Scientist: The target is chloroplastic plastocyanin from Physcomitrium patens: AATVKMGGDDGALGFYPKDISVAAGESVTFVNNKGFPHNVVFDEDAVPAGVKTEDINHEDYLNGPNESFSITFKTPGTYEFYCEPHQGAGMKGVVTVS

The starting minibinder is: SNEALARRRRRRGMNPREKLAVGFELQAEWMVRNGKSLEDMLAMGRLMLAAYYANYKVPLSKEEAMRMFAEAFEEVKRRQ

Co-folded model of the target and the binder:
Amino acid sequence: AATVKMGGDDGALGFYPKDISVAAGESVTFVNNKGFPHNVVFDEDAVPAGVKTEDINHEDYLNGPNESFSITFKTPGTYEFYCEPHQGAGMKGVVTVS
Amino acid sequence: SNEALARRRRRRGMNPREKLAVGFELQAEWMVRNGKSLEDMLAMGRLMLAAYYANYKVPLSKEEAMRMFAEAFEEVKRRQ
């Protein structure tokens, strides 16, 4: 299992850490910190074959500090994710599932 | 939802500047919905612009960026 902050302590628009490794069947917990709102979504072409992004997206915004959600990754491979409102600002990351 | 999926598919074809513009719209919508001040909106817009510049190395003049933010902000205001 892994934990990722959304928004830096200084308000930077990023995931901390932005590169995460977990075993298949493990979860990543995303915890809202600063720079709201945040969410975590995946594009179809940035996940392993056969993975349906609607099964792992968390489209609903987290609006305040310390709110959290978890995503469980079952299929090994590389998953690129981003925060929708802050994608253009570079708020993105990668989960590697082995 | 189908609308969210369609939006993300369209956004995949956008260059970084266009993606930033969509982000300004999403941020502004959230800020209005959550009762944030204009001052808060402008501060976040400047933070988003600074992060864009730091991450993409694609030129975007300050004047062009301010226009992008203003257009997004005006759209949100029209929906009031």

Colleague: All structures and binding outcomes here are predictions, with no experiments behind them.

Scientist: Round one gives the binder arginine in place of Ala4, which grazes target Glu59, and isoleucine in place of Met48, a third-helix residue resting on target Leu13 and His86. Does this outperform the start?

Colleague: No, it is predicted to underperform. Arg4 forms salt bridges with target Glu59 and Asp60, and Ile48 keeps methionine's partners, but contacts with target Tyr61, Gln87 and Gly90 are lost elsewhere. Branched isoleucine may fit less comfortably.

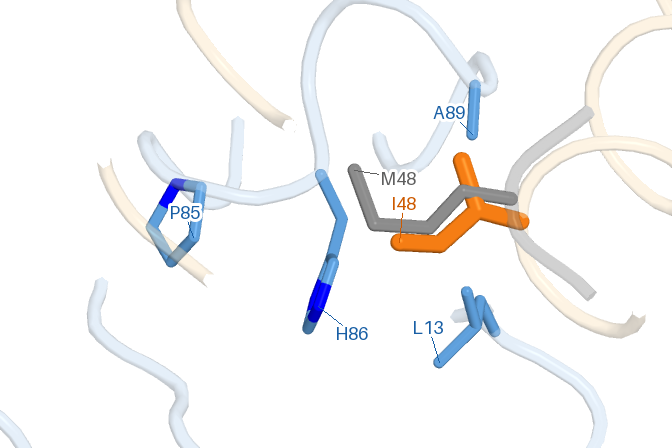
Isoleucine (orange) in place of Met48 (gray), with target Leu13, Pro85, His86 and Ala89 (blue). Here and below, any dashes link polar atoms that lie close in one sampled model; some don't hold up in repeat predictions, and the text doesn't count them.

Scientist: Pair isoleucine in place of Met48 with asparagine in place of Arg12, which meets target Asp43 and Glu44 from the first helix. Positive, negative or null for affinity?

Colleague: Negative, by prediction. Ile48 again keeps its partners and Asn12 hydrogen-bonds to target Asp45, but binder positions 8 and 12 lose their salt bridges. Lost charge may matter, though both setbacks share Ile48.

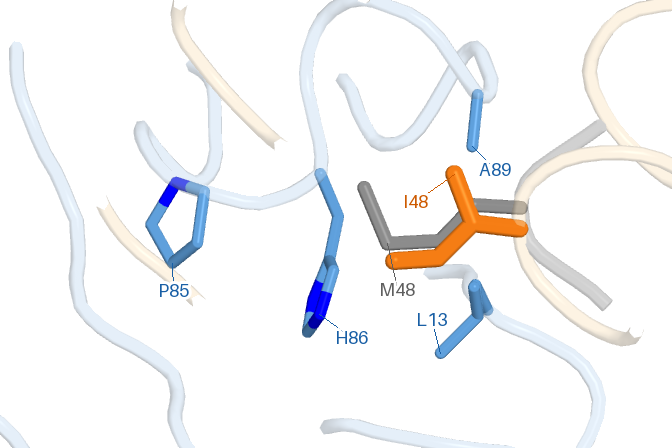
Isoleucine in place of Met48, with target Leu13 and His86.

Scientist: Take aspartate in place of Met48, and leucine in place of Ala51, which touches target Ala89. Is binding up, down or flat?

Colleague: Far down in the predictions, with no reliable binding arrangement. Burying a charge beside target Leu13 could be costly, as could crowding Ala89.

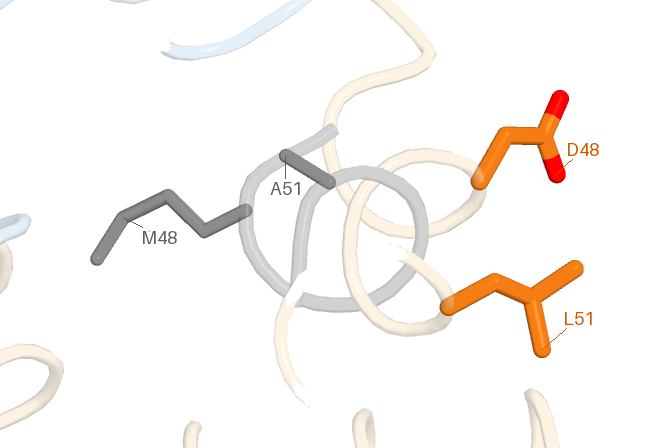
Aspartate in place of Met48 and leucine in place of Ala51, with the old binder overlaid on the new pose.

Scientist: Try asparagine in place of Ser1, which skims target Glu59, and aspartate in place of Arg8, which contacts target Val41 and pairs with Glu59 and Glu84. Harmful or helpful?

Colleague: Neither, as modelled. Asn1 has no steady partner, and Asp8 sits near the like-charged target Asp43. New salt bridges from binder Arg7 and Arg11 to target Glu59 and Asp43 may compensate.

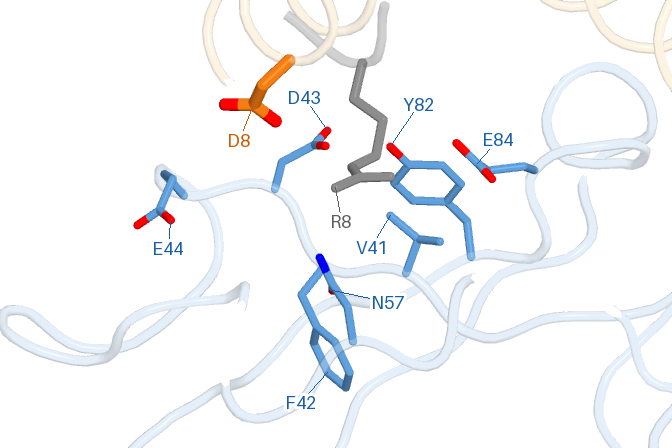
Aspartate in place of Arg8, with target Val41, Asp43 and Glu84.

Scientist: Next is threonine in place of Arg8, plus two second-helix swaps: valine in place of Gly23, which brushes target Pro85, and leucine in place of Gln27, which hydrogen-bonds to target His86 and the Phe36 backbone. Does this beat the start?

Colleague: No, it is predicted to do far worse, with no dependable pose. Leucine cannot make glutamine's hydrogen bonds, and valine may crowd target Pro85, but neither effect is isolated.

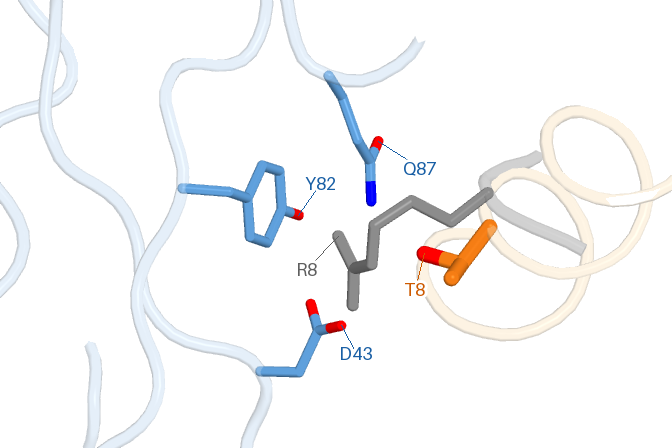
Threonine in place of Arg8, with the old binder overlaid on the new pose near target Asp43, Tyr82 and Gln87.

Scientist: Consider lysine in place of Arg12, isoleucine in place of Lys19, which leans on target Gln87, and lysine in place of Arg33, which has no regular target partner. How does that rate?

Colleague: Strongly negative for predicted affinity. The binder's placement is uncertain, so contacts cannot explain why.

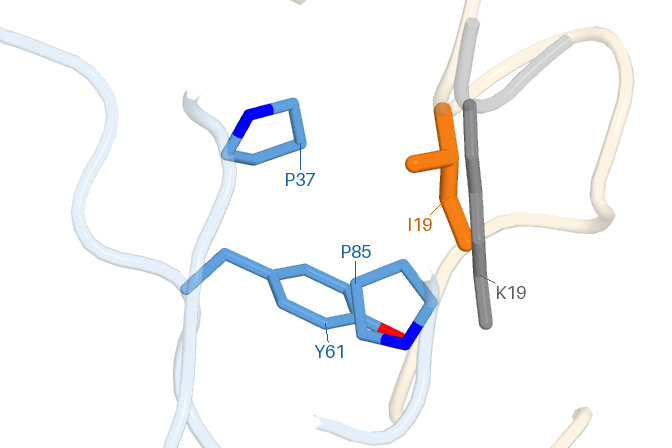
Isoleucine in place of Lys19, with the old binder overlaid on the new pose near target Pro37, Tyr61 and Pro85.

Scientist: Still from the start, combine lysine in place of Arg12 with alanine in place of Phe69, a fourth-helix residue without a lasting target contact. Up, down or flat?

Colleague: Up, as computed, and this becomes the working design. Lys12 forms salt bridges with target Asp43 and Asp45 instead of Glu44, which may suit that acidic loop better. Ala69 stays off the target but could contribute through the binder's own packing.

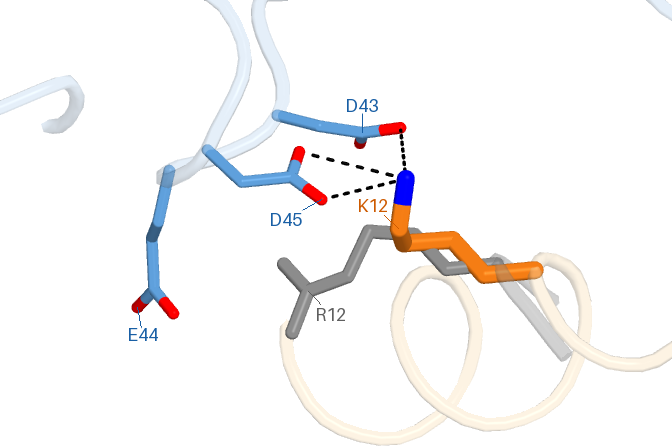
Lysine in place of Arg12, with target Asp43, Glu44 and Asp45.

Scientist: On that design, put histidine in place of Arg7, which pairs with target Glu84, tyrosine in place of Met48, and threonine in place of Tyr56, a loop residue hydrogen-bonded to the target's Gln87 backbone. Harmful or helpful?

Colleague: Neither, by prediction, so none is kept. His7 and Thr56 lose those bonds, while Tyr48 retains methionine's packing and hydrogen-bonds to target His86 and the Pro85 backbone. Gains and losses may cancel.

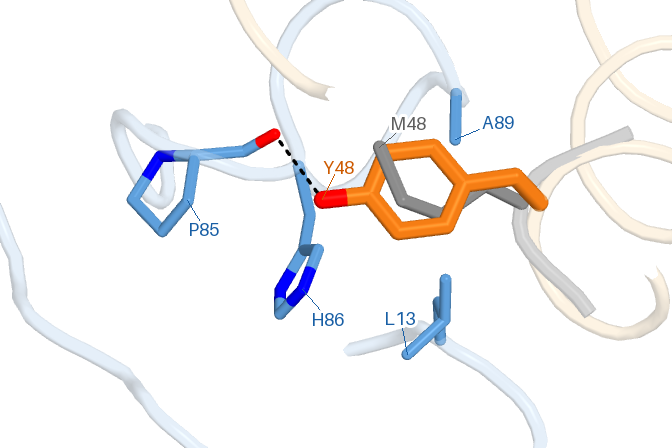
Tyrosine in place of Met48, with target Leu13, Pro85 and His86.

Scientist: Try lysine in place of Tyr52, which grazes target Gly88 and Ala89, and alanine in place of Asn55, which hydrogen-bonds to the target's Ala89 backbone and rests on Gly90. Does that outperform the working design?

Colleague: No, it is predicted to fall far short, without a trustworthy pose. Losing the hydrogen bond may unmoor the end of the third helix, though Lys52 could also be responsible.

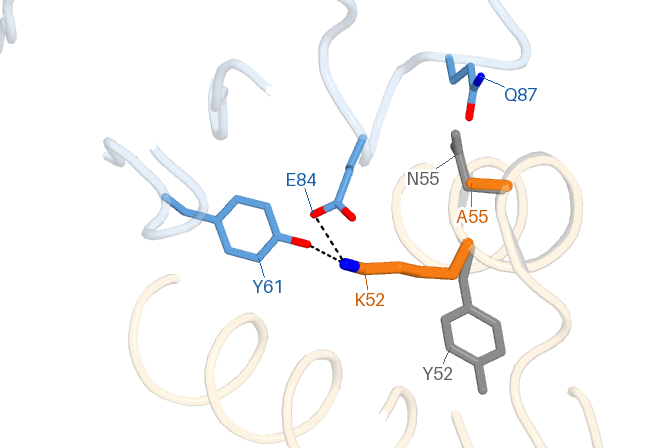
Lysine in place of Tyr52 and alanine in place of Asn55, with the old binder overlaid on the new pose near target Tyr61, Glu84 and Gln87.

Scientist: Rate tryptophan in place of Arg8, the partner of target Glu59 and Glu84, with asparagine in place of Tyr56.

Colleague: Negative, the predictions suggest. Trp8 lies against target Glu84 and Gln87 without salt bridges, and Asn56 only brushes Gly88. The new packing may not repay the polar bonds lost at both sites.

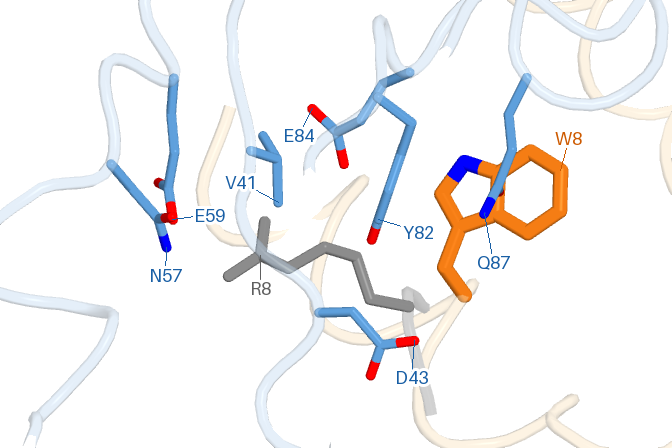
Tryptophan in place of Arg8, with target Glu59, Glu84 and Gln87.

Scientist: What about leucine in place of Met48, beside target Leu13 and His86, and glutamine in place of Asn55, beside Ala89? Which way does binding go?

Colleague: Sharply down, as modelled, and no convincing arrangement emerges. The longer glutamine may miss the backbone hydrogen bond, consistent with the Ala55 round, although Leu48 may also fit poorly.

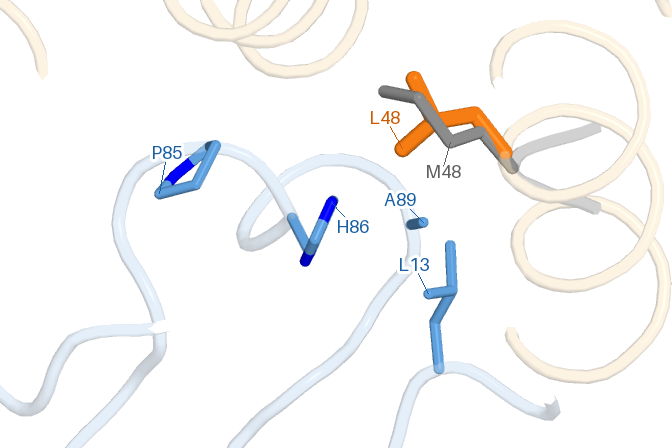
Leucine in place of Met48, with target Leu13 and His86.

Scientist: Take tryptophan in place of Arg8 again, now with methionine in place of Leu26, which sits against target Glu84 and Pro85. Harmful or helpful?

Colleague: Neither, in the predictions, so the working design stands. Met26 keeps leucine's partners. Trp8 contacts target Glu84 and Gln87 and this time also hydrogen-bonds to Tyr82, perhaps offsetting the lost salt bridges.

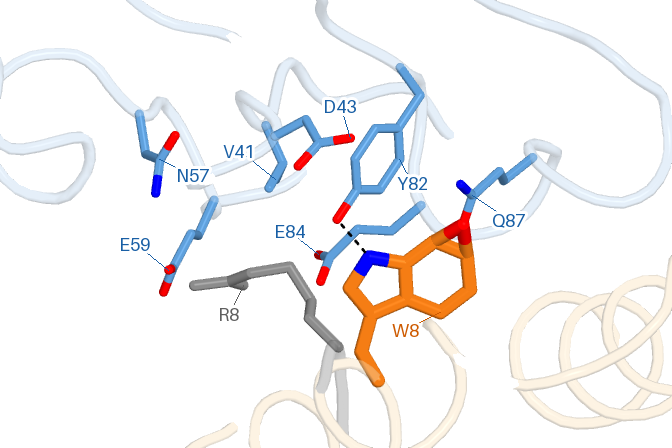
Tryptophan in place of Arg8, with target Tyr82, Glu84 and Gln87.

Scientist: This round has lysine in place of Leu5, which touches target Glu44, valine in place of Arg11, which hydrogen-bonds to target Gln87 and the Glu84 backbone, and lysine in place of Arg33. Does it outperform the working design?

Colleague: Yes, it is predicted to, and all three swaps carry forward. Yet Lys5 only skims target Glu44 and Glu54, Val11 grazes Gln87, and Lys33 has no regular partner. Binder Leu20 regains contact with target Gly88, but the contacts hardly explain the gain.

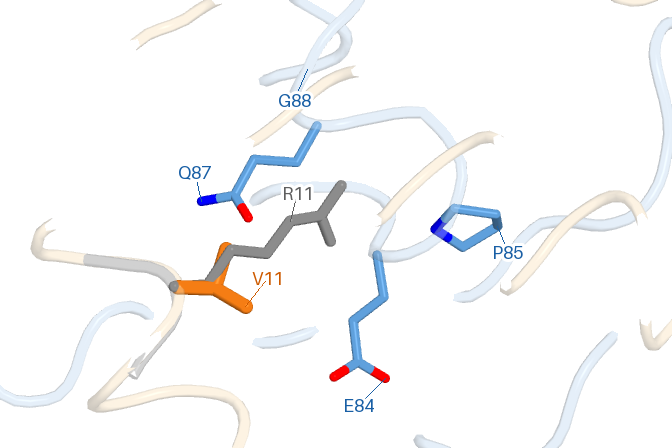
Valine in place of Arg11, with target Glu84 and Gln87.

Scientist: Add alanine in place of Pro16, which brushes target Gly88 from the second helix, and isoleucine in place of Tyr56, which now contacts target Ala89 and Gly90 as well as Gln87. Up, down or flat?

Colleague: Slightly up, as computed, and both join the working design. Ala16 loses its light contact, and Ile56 merely skims target Gly88 and Gly90. The contacts offer no explanation, though alanine might steady the helix.

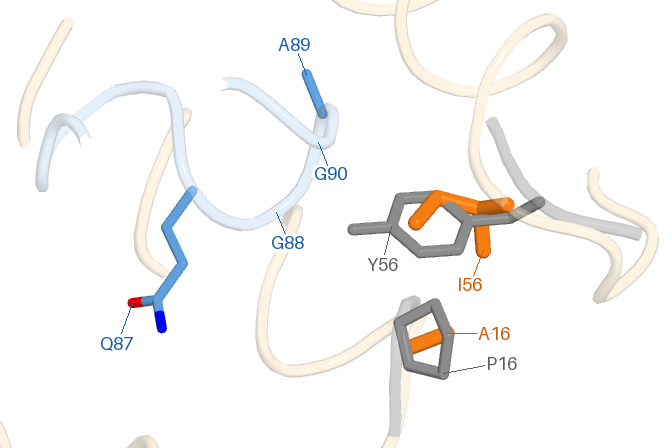
Isoleucine in place of Tyr56 and alanine in place of Pro16, with target Gln87, Gly88, Ala89 and Gly90.

Scientist: Now take histidine in place of Lys12, paired with target Asp43 and Asp45, leucine in place of Gln27, bonded to target Phe36 and His86, and valine in place of Ala51, against target Ala89. Harmful or helpful?

Colleague: Very harmful, by prediction. His12 makes only a hydrogen bond to target Asp45. Leu27 contacts target Pro37, Pro85 and His86, and Val51 meets target Leu13 and Ala89. That extra packing apparently cannot replace the lost polar bonds.

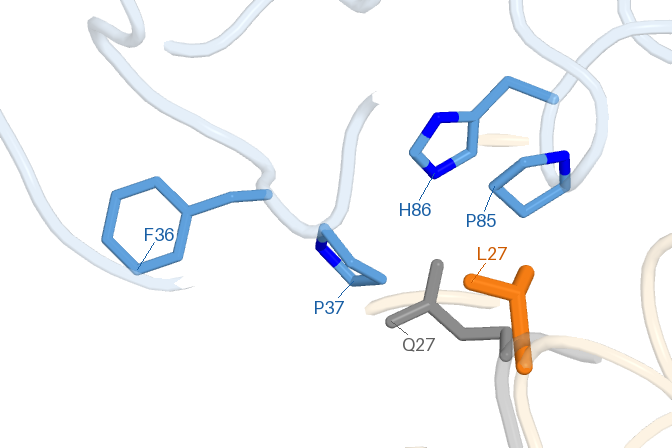
Leucine in place of Gln27, with target Phe36, Pro37, Pro85 and His86.

Scientist: Rate lysine in place of Arg7, the partner of target Glu84, with glutamate in place of Lys12.

Colleague: Strongly negative for modelled affinity. Lys7 loses the salt bridge. Glu12 hydrogen-bonds to target Tyr82 but sits near Asp43 and Asp45, which probably repel it.

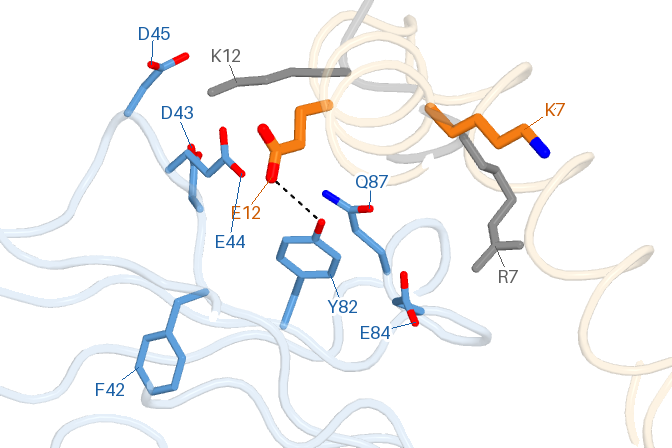
Glutamate in place of Lys12 and lysine in place of Arg7, with target Asp43, Asp45, Tyr82 and Glu84.

Scientist: Which design ranks highest overall?

Colleague: The one carrying Lys5, Val11, Lys12, Ala16, Lys33, Ile56 and Ala69, with a confidently predicted interface that ranks far above the start: SNEAKARRRRVKGMNAREKLAVGFELQAEWMVKNGKSLEDMLAMGRLMLAAYYANIKVPLSKEEAMRMAAEAFEEVKRRQ

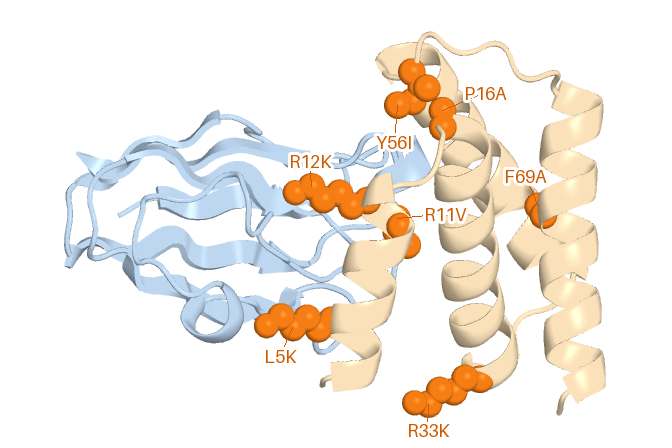
The final complex, with the target pale blue, the binder pale orange and side chains that differ from the start as orange spheres.

Scientist: So what does this target want from a binder?

Colleague: Swaps always come in groups here, so each position's role is inferred. The predictions favor a positive charge at binder position 12, facing target Asp43 and Asp45. Binder Arg7 and Arg8 also pair with acidic residues, but seem replaceable when other contacts compensate.

They favor glutamine at 27 and asparagine at 55, both hydrogen-bonding to the target backbone, since every variant altering either ranks far lower. Binder Leu26, Trp30, Met44, Leu47, Met48 and a small Ala51 supply hydrophobic packing around target Leu13, Phe36, Pro85, His86 and Ala89. Tyrosine appears tolerable at 48, while Arg11 and Tyr56 are dispensable. The predictions argue against acidic residues at 12 or 48, isoleucine or leucine at 48, more bulk at 51, and trading Gln27's hydrogen bonds for hydrophobic contact.